User: What surface does this nanobody cover on its target, a DUF1566 domain-containing protein from Gammaproteobacteria?

Target: MKYIITTLILFTNFTLAQQICTTEAEIPSTTPDSRFTDNGDGTISDNGTGLMWQKCQLGLSGSSCNIGSATDHTWQQALDEAEQSSIAGYNDWRLPNHKELLSIVEHRCYNPSINTTYFPNTSNWLFWSSSSDAYYPNSTWYVIFDGGFSYSNLRSYYRHVRLVRFGQ

Starting nanobody: QVQLQESGGGLVQAGGSLRLSCAASGYTYYTRLYGWYRQAPGKEREFVAAIDRVGITYYADSVKGRFTISRDNAKNTVYLQMNSLKPEDTAVYYCAALSYLGGLKLYWGQGTQVTVSS

Folding the sequences together gives this model.
Amino acid sequence: MKYIITTLILFTNFTLAQQICTTEAEIPSTTPDSRFTDNGDGTISDNGTGLMWQKCQLGLSGSSCNIGSATDHTWQQALDEAEQSSIAGYNDWRLPNHKELLSIVEHRCYNPSINTTYFPNTSNWLFWSSSSDAYYPNSTWYVIFDGGFSYSNLRSYYRHVRLVRFGQ
Amino acid sequence: QVQLQESGGGLVQAGGSLRLSCAASGYTYYTRLYGWYRQAPGKEREFVAAIDRVGITYYADSVKGRFTISRDNAKNTVYLQMNSLKPEDTAVYYCAALSYLGGLKLYWGQGTQVTVSS
Repeated sequence: MKYIITTLILFTNFTLAQQICTTEAEIPSTTPDSRFTDNGDGTISDNGTGLMWQKCQLGLSGSSCNIGSATDHTWQQALDEAEQSSIAGYNDWRLPNHKELLSIVEHRCYNPSINTTYFPNTSNWLFWSSSSDAYYPNSTWYVIFDGGFSYSNLRSYYRHVRLVRFGQ
Repeated sequence: QVQLQESGGGLVQAGGSLRLSCAASGYTYYTRLYGWYRQAPGKEREFVAAIDRVGITYYADSVKGRFTISRDNAKNTVYLQMNSLKPEDTAVYYCAALSYLGGLKLYWGQGTQVTVSS
């Protein structure tokens, strides 16, 4: 009886995670490029809502958000990070509320469900909002950016963060 | 996995109004958007309006200011209020649901005829 030690070499043609979108003919973009201005200072102005976002999620930096690693935060740590952030010289960064966070979901796309031209290298992960769950008061809403869905859970769990401020 | 049933179509004079309803059933948990599309004779199906789970709305330019999409979460029903109707609005109107379950997929209703006479 021959024992062949087979090294499992997984040959997959397209195992890389890539954003997948419907066509514009099927559903128009809910976050079209024309809505945003890249200010070139680490901020994105959203002309549709009057908000200004940090271009990179917390832990990432650079013009393509490809420097560093996405960081995990409890809800309290996310609030503390907002208070301490001085990106582009602003001191009024905050955690987005639930509706604000949903306003940057690109509904025709997933993996991630965001406009990656203006929010590059956004993780397919759970992002905190500042909105407490009125039904479960120890829980806070978050959005998962693989599919753009909302959930709530305990504030002690670790999530990703994108910060926002009111724009001009 | 999402079933959609439209109602409320019919014949109406130009300048008139209609309200379409779309009852959603099945596994709707992963539905991101409900929307309305229309297809006029000899034309491709086109987007009209959409609404997400928290009530953010989107409209085609051709219907802004005249049409209003809304939803009643308790009834799992989406509405299209169509005011100031024009003969150019004549089409079969389809309810659609954009769902993320094993990928993005549009689910369609059977359609309801809207005819606007001059």

Reply: It covers loops bearing target residues E26 to T30 and H107 to Y110, a helix carrying K99 and L102, and a strand with the aromatic F149 and Y151. Numbering is sequential along each chain, with no antibody scheme. Every structure and effect here is predicted, and none comes from measurement.

User: In the binder's CDR2, R53 grazes target F149 and G55 has no stable contact. What happens to predicted binding if we go with R53Q and G55D?

Reply: It improves in the prediction, and both edits are kept. Q53 rests against target L102, while D55 still has no stable partner. A neutral side chain may suit this hydrophobic patch better than arginine, but neither edit can take the credit alone.

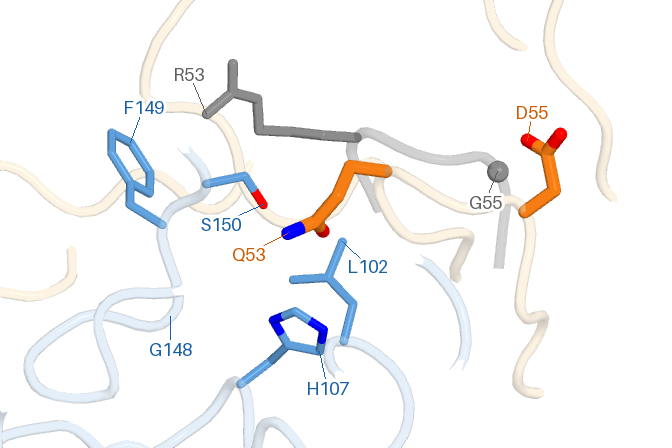
R53Q and G55D near target L102 and F149, with old side chains gray, new ones orange and target residues blue. These views use one predicted model apiece and draw its polar contacts as dashes; the discussion ignores those that don't recur across predictions.

User: Binder L33, in CDR1, lies against target H107. True or false: L33D weakens predicted binding.

Reply: True, it is predicted to be far weaker, with no reliable binding pose. Burying a charge where leucine covers the histidine ring is probably costly.

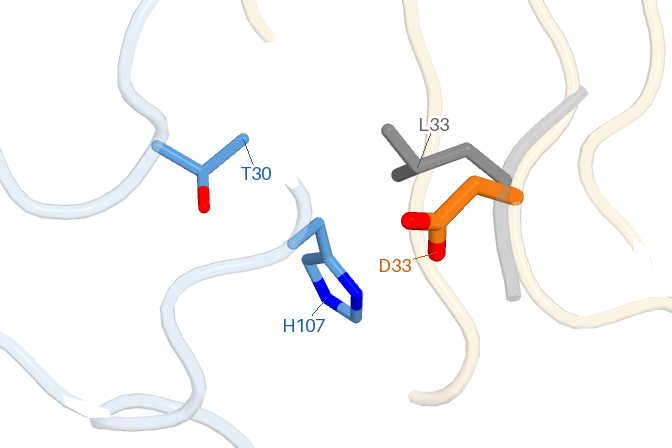
L33D overlaid on the earlier design's pose, beside target T30 and H107.

User: Binder L33 shares target H107 with L98 of CDR3, which also touches target I27. Could L33M with L98F give a tighter modelled hold?

Reply: No, the modelled hold is looser. M33 touches target T30 and H107, while F98 keeps I27 but loses H107. The two leucines may simply fit around that ring better.

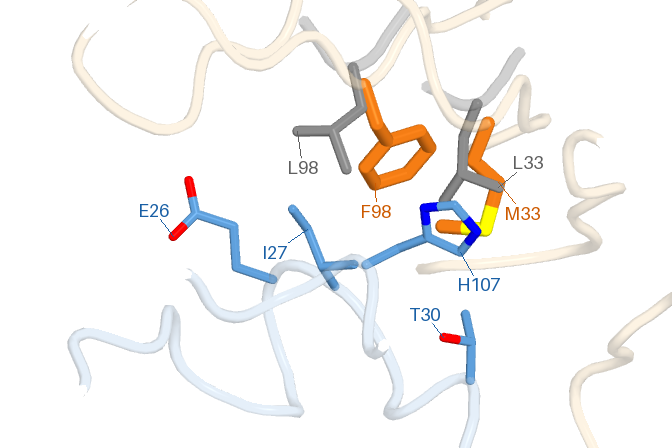
L33M and L98F with target I27, T30 and H107.

User: Binder I56, in CDR2, sits against target S103. Weaker or stronger in the prediction: the design with I56V?

Reply: Weaker, as computed. V56 only brushes target K99, although binder R32 gains contact with target G147. One carbon shorter, valine probably reaches the helix less well.

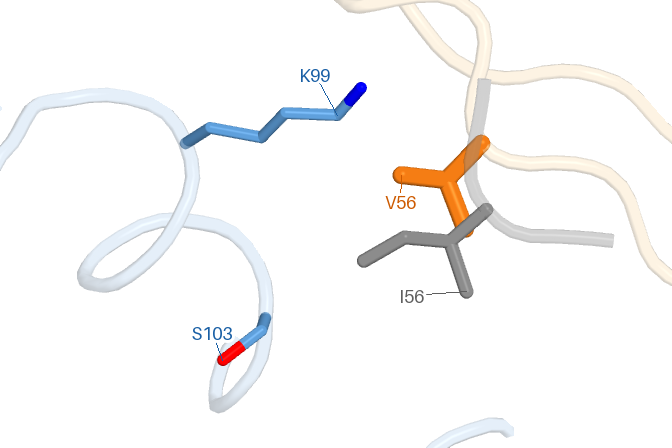
I56V beside target K99 and S103.

User: Binder D52 in CDR2 grazes target H107, and L106 in CDR3 lies against target E26 and I27. What happens to predicted binding with D52E and L106I?

Reply: It is predicted to get much weaker, and no dependable pose emerges. Both edits preserve chemistry, so the longer acid or the shifted branch may be a poor fit in shape.

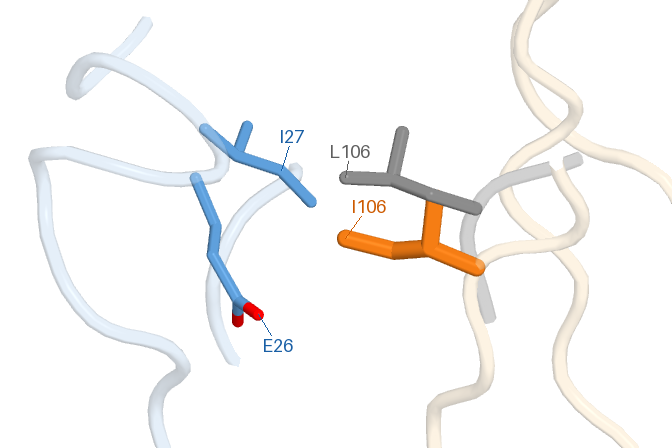
L106I beside target E26 and I27.

User: In CDR3, binder Y100 touches target Y110, G147 and F149 and hydrogen-bonds to D146. Binder L104 meets target T22, R108, C109 and Y110. True or false: Y100N with L104K weakens expected binding.

Reply: True, expected binding falls sharply, and the binder cannot be placed with confidence. The pair removes an aromatic ring and brings positive charge near target R108, either of which could be responsible.

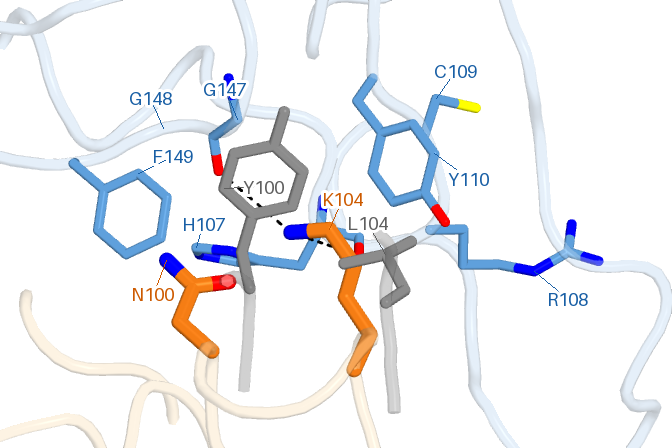
Y100N and L104K among target R108, Y110 and F149.

User: Binder Y30, in CDR1, leans on target F149. Could Y30L tighten the predicted hold, together with L104F at the leucine touching target T22 and R108 to Y110?

Reply: No, a looser hold is predicted. L30 hardly reaches F149, while F104 keeps the leucine's partners and adds target H107. Target E26 gains packing from binder Y37 but loses it from L106. Lost aromatic contact or crowding by F104 may outweigh the gains.

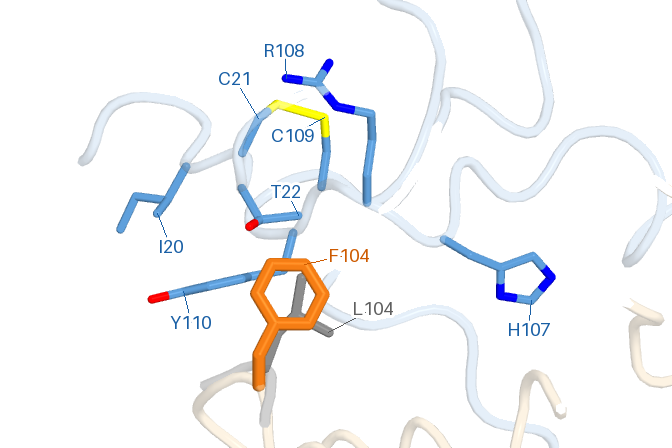
L104F with target T22 and H107 to Y110.

User: Back at binder L33, against target H107: is the design with L33I computed to bind more weakly or more strongly?

Reply: More weakly, by prediction. I33 still touches H107, but binder L98 loses that residue and binder L106 loses target E26. Branching closer to the backbone may disturb the surrounding fit.

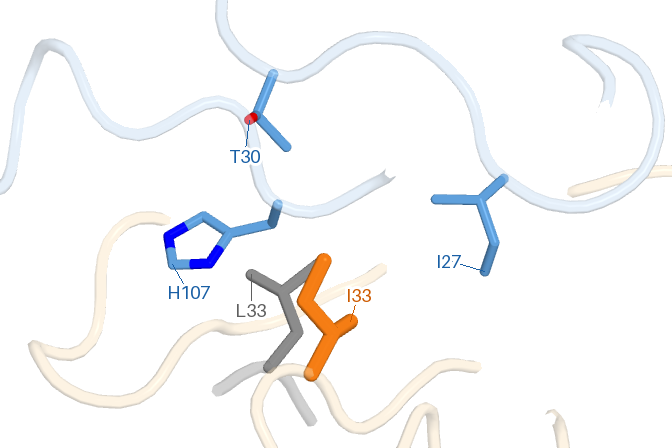
L33I with target I27, T30 and H107.

User: Binder L98 covers target I27 and H107, and binder L104 covers T22 and R108 to Y110. What happens to modelled binding with L98F and L104A?

Reply: Modelled binding gets far weaker, leaving no trustworthy pose. Alanine probably leaves a gap against the target loop, and the bulkier F98 may add strain.

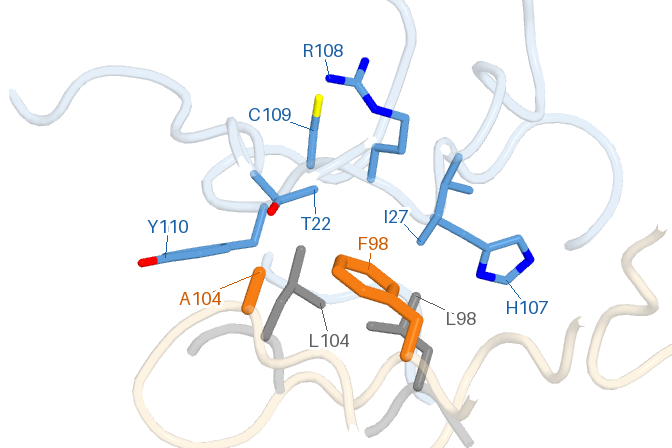
L98F and L104A near target I27, H107 and Y110.

User: In CDR2, binder Q53 touches target L102, and binder V54 touches K99 and L102. True or false: Q53H with V54W makes a weaker predicted binder.

Reply: True, much weaker in the prediction, with no convincing placement. Tryptophan may be too large to sit against the helix, though the histidine could also contribute.

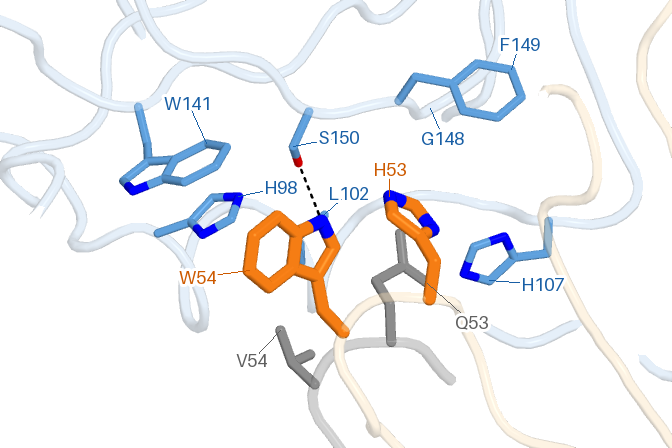
Q53H and V54W near target H98, L102 and S150.

User: Binder L33 contacts target H107, and binder Q53 contacts target L102. Could L33P with Q53G give a tighter expected hold?

Reply: No, a far looser hold is expected, and the pose is uncertain. Proline restricts the backbone and glycine frees it, so the loops may change shape as well as lose packing.

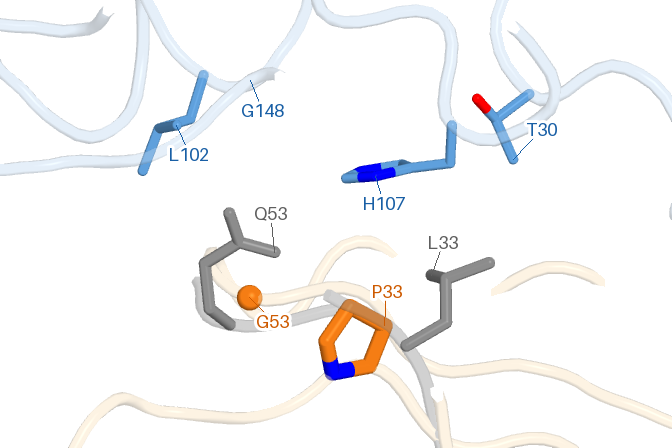
L33P and Q53G overlaid on the earlier design's pose, near target L102 and H107.

User: Binder Y30 rests on target F149, and Y58 of CDR2 on target T30. Weaker or stronger, as modelled: the design with Y30R and Y58H?

Reply: Neither. Predicted binding is about the same, so the best design so far still carries just R53Q and G55D. R30 keeps F149 and hydrogen-bonds to target Y151, while H58 keeps target T30. Preserved packing may explain the tolerance.

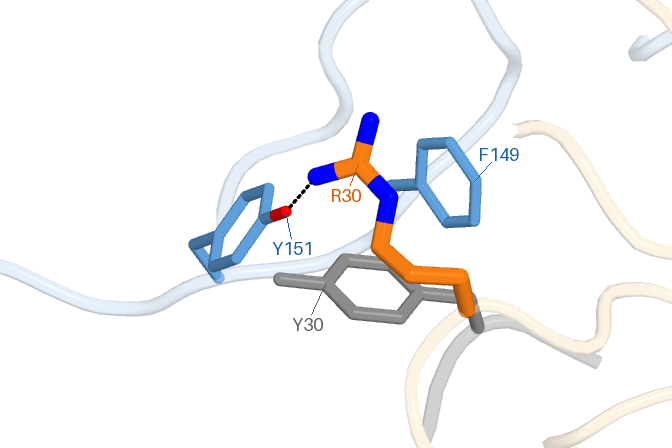
Y30R beside target F149 and Y151.

User: Binder Y29, in CDR1, lightly touches target F149 and Y151, as binder D52 does target H107. What happens to predicted binding with Y29F and D52N?

Reply: Predicted binding improves, and both edits carry forward. F29 settles against Y151, N52 brushes target L102 and H107, and binder R32 gains packing against target G147. Closer aromatic contact or removal of a partly buried charge could be the cause.

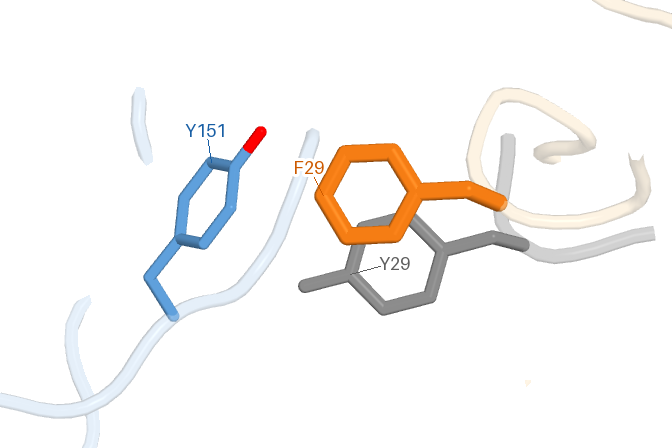
Y29F beside target Y151.

User: Binder R32, in CDR1, lies against target H107 and G147 and hydrogen-bonds to the backbone of C109 and G147. True or false: R32K weakens computed binding.

Reply: False, computed binding becomes far stronger, making this the best design so far. K32 still lies against H107 and hydrogen-bonds to the backbone of H107 and G147, while binder Q53 loses target L102. Lysine's compact charged tip probably fits between those carbonyl oxygens better than arginine's broad, flat one.

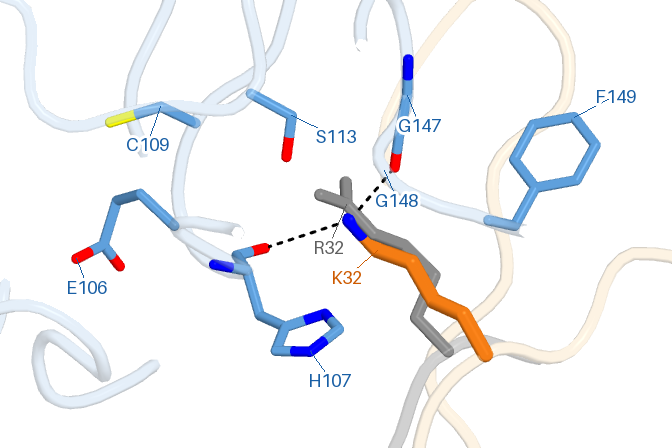
R32K among target H107, C109 and G147.

User: With binder K32 bonded to the target backbone at H107 and G147, could K32Y tighten the predicted hold?

Reply: No, the predicted hold is much looser. Y32 loses both bonds and only skims H107, although binder Q53 regains target L102 and bonds to the backbone of G148. A rigid, neutral ring apparently cannot reach in as lysine does.

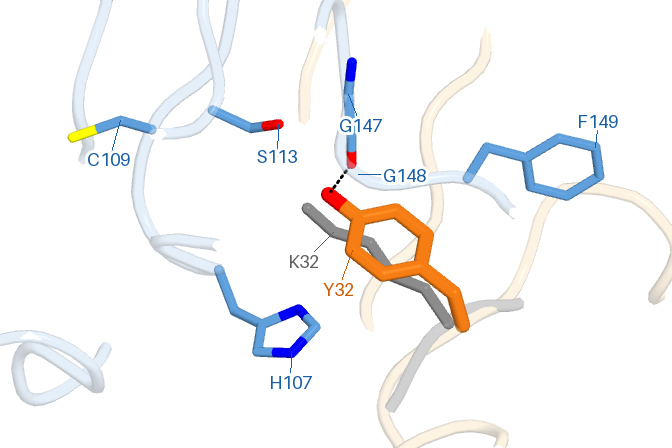
K32Y near target H107, G147 and G148.

User: Binder K32 holds target H107 and G147, while binder Y100 spans target Y110, D146, G147 and F149. Weaker or stronger in the prediction: the design with K32L and Y100V?

Reply: Weaker, as modelled. L32 touches F149 and V100 keeps only G147, with the hydrogen bonds from both positions gone. Binder F29 gains F149, and binder V54 loses target H98. Nonpolar replacements probably cannot make up for the lost bonds and ring surface.

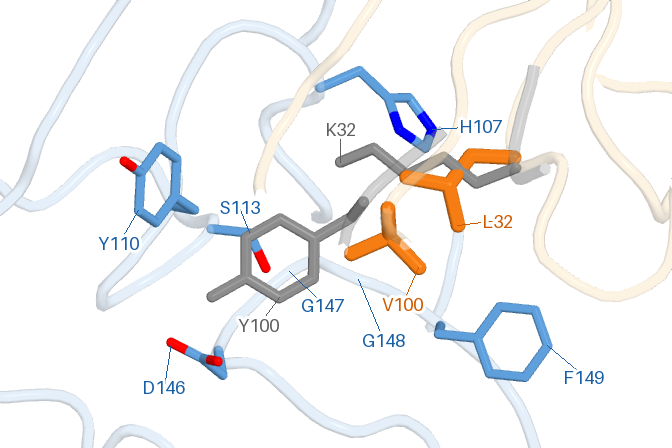
K32L and Y100V near target H107, D146, G147 and F149.

User: Binder Y30 and L33 lie against target F149 and H107, respectively. What happens to expected binding with Y30V and L33T?

Reply: It is expected to get far weaker, with no credible pose. Both replacements are shorter and branch near the backbone, so they may fall short of the target's rings.

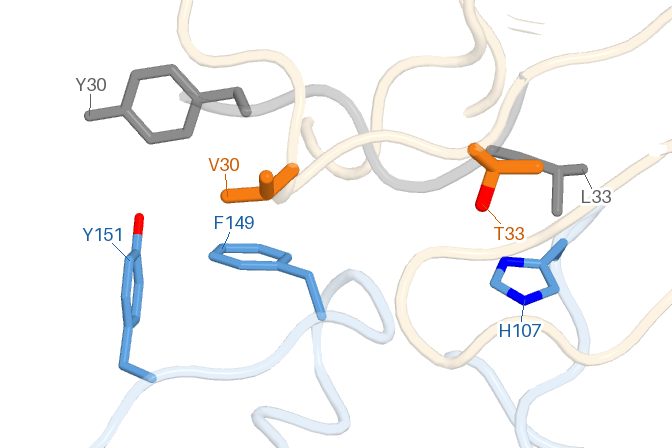
Y30V and L33T overlaid on the earlier design's pose, near target H107 and F149.

User: At those same contacts with target F149 and H107, true or false: Y30F with L33A weakens predicted binding.

Reply: True, the predicted loss is large, and the pose is unresolved. Phenylalanine keeps the ring, so trimming L33 is the likelier cause, though neither edit appears alone.

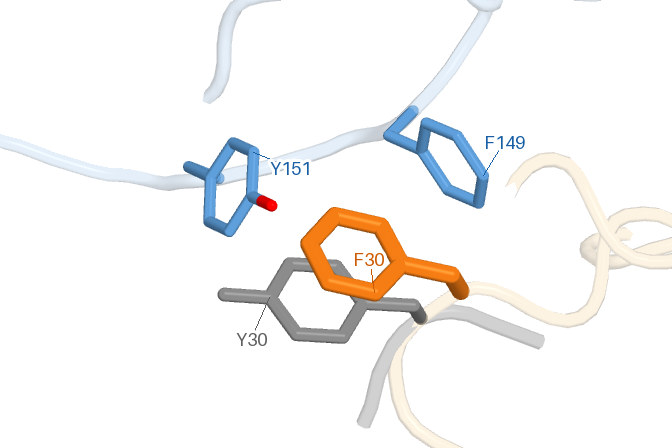
Y30F beside target F149 and Y151.

User: Which design is best overall?

Reply: The one carrying Y29F, R32K, D52N, R53Q and G55D. It is predicted to bind far better than the start, with a confidently modelled interface.

Final nanobody: QVQLQESGGGLVQAGGSLRLSCAASGYTFYTKLYGWYRQAPGKEREFVAAINQVDITYYADSVKGRFTISRDNAKNTVYLQMNSLKPEDTAVYYCAALSYLGGLKLYWGQGTQVTVSS

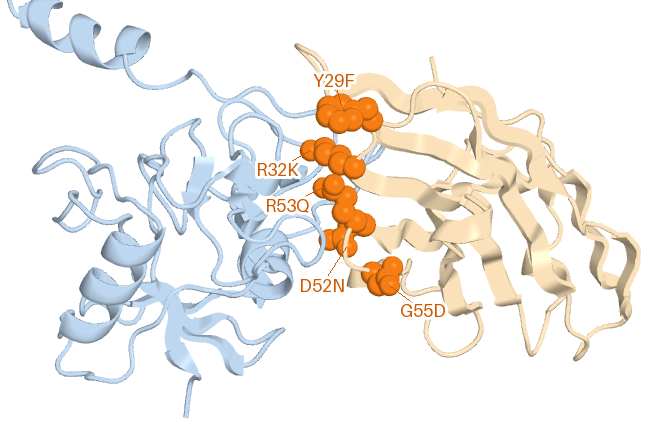
The whole final complex, with the target pale blue, the binder pale orange and side chains that differ from the start as orange spheres.

User: What does this target want from a binder?

Reply: The predictions favor a close fit around target H107. That means lysine at binder position 32, bonding to the backbone of H107 and G147, and leucine at 33, where even isoleucine does worse.

In CDR3, they favor keeping leucines at 98, 104 and 106 against the target loops, and tyrosine at 100 for its broad ring and bond to target D146, although the evidence comes from paired edits. Against the helix, they favor isoleucine's reach at binder position 56 and probably a small hydrophobic residue at 54. Phenylalanine at 29 and neutral amides at 52 and 53 belong to favorable pairs, while positions 30 and 58 tolerate a pair that preserves their contacts.

The predictions argue against an acid or a shortened side chain at 33, tyrosine at 32, and, less certainly, bulky rings at 54, 98 or 104. An added contact does not by itself promise better predicted binding, especially when existing packing or backbone hydrogen bonds are lost.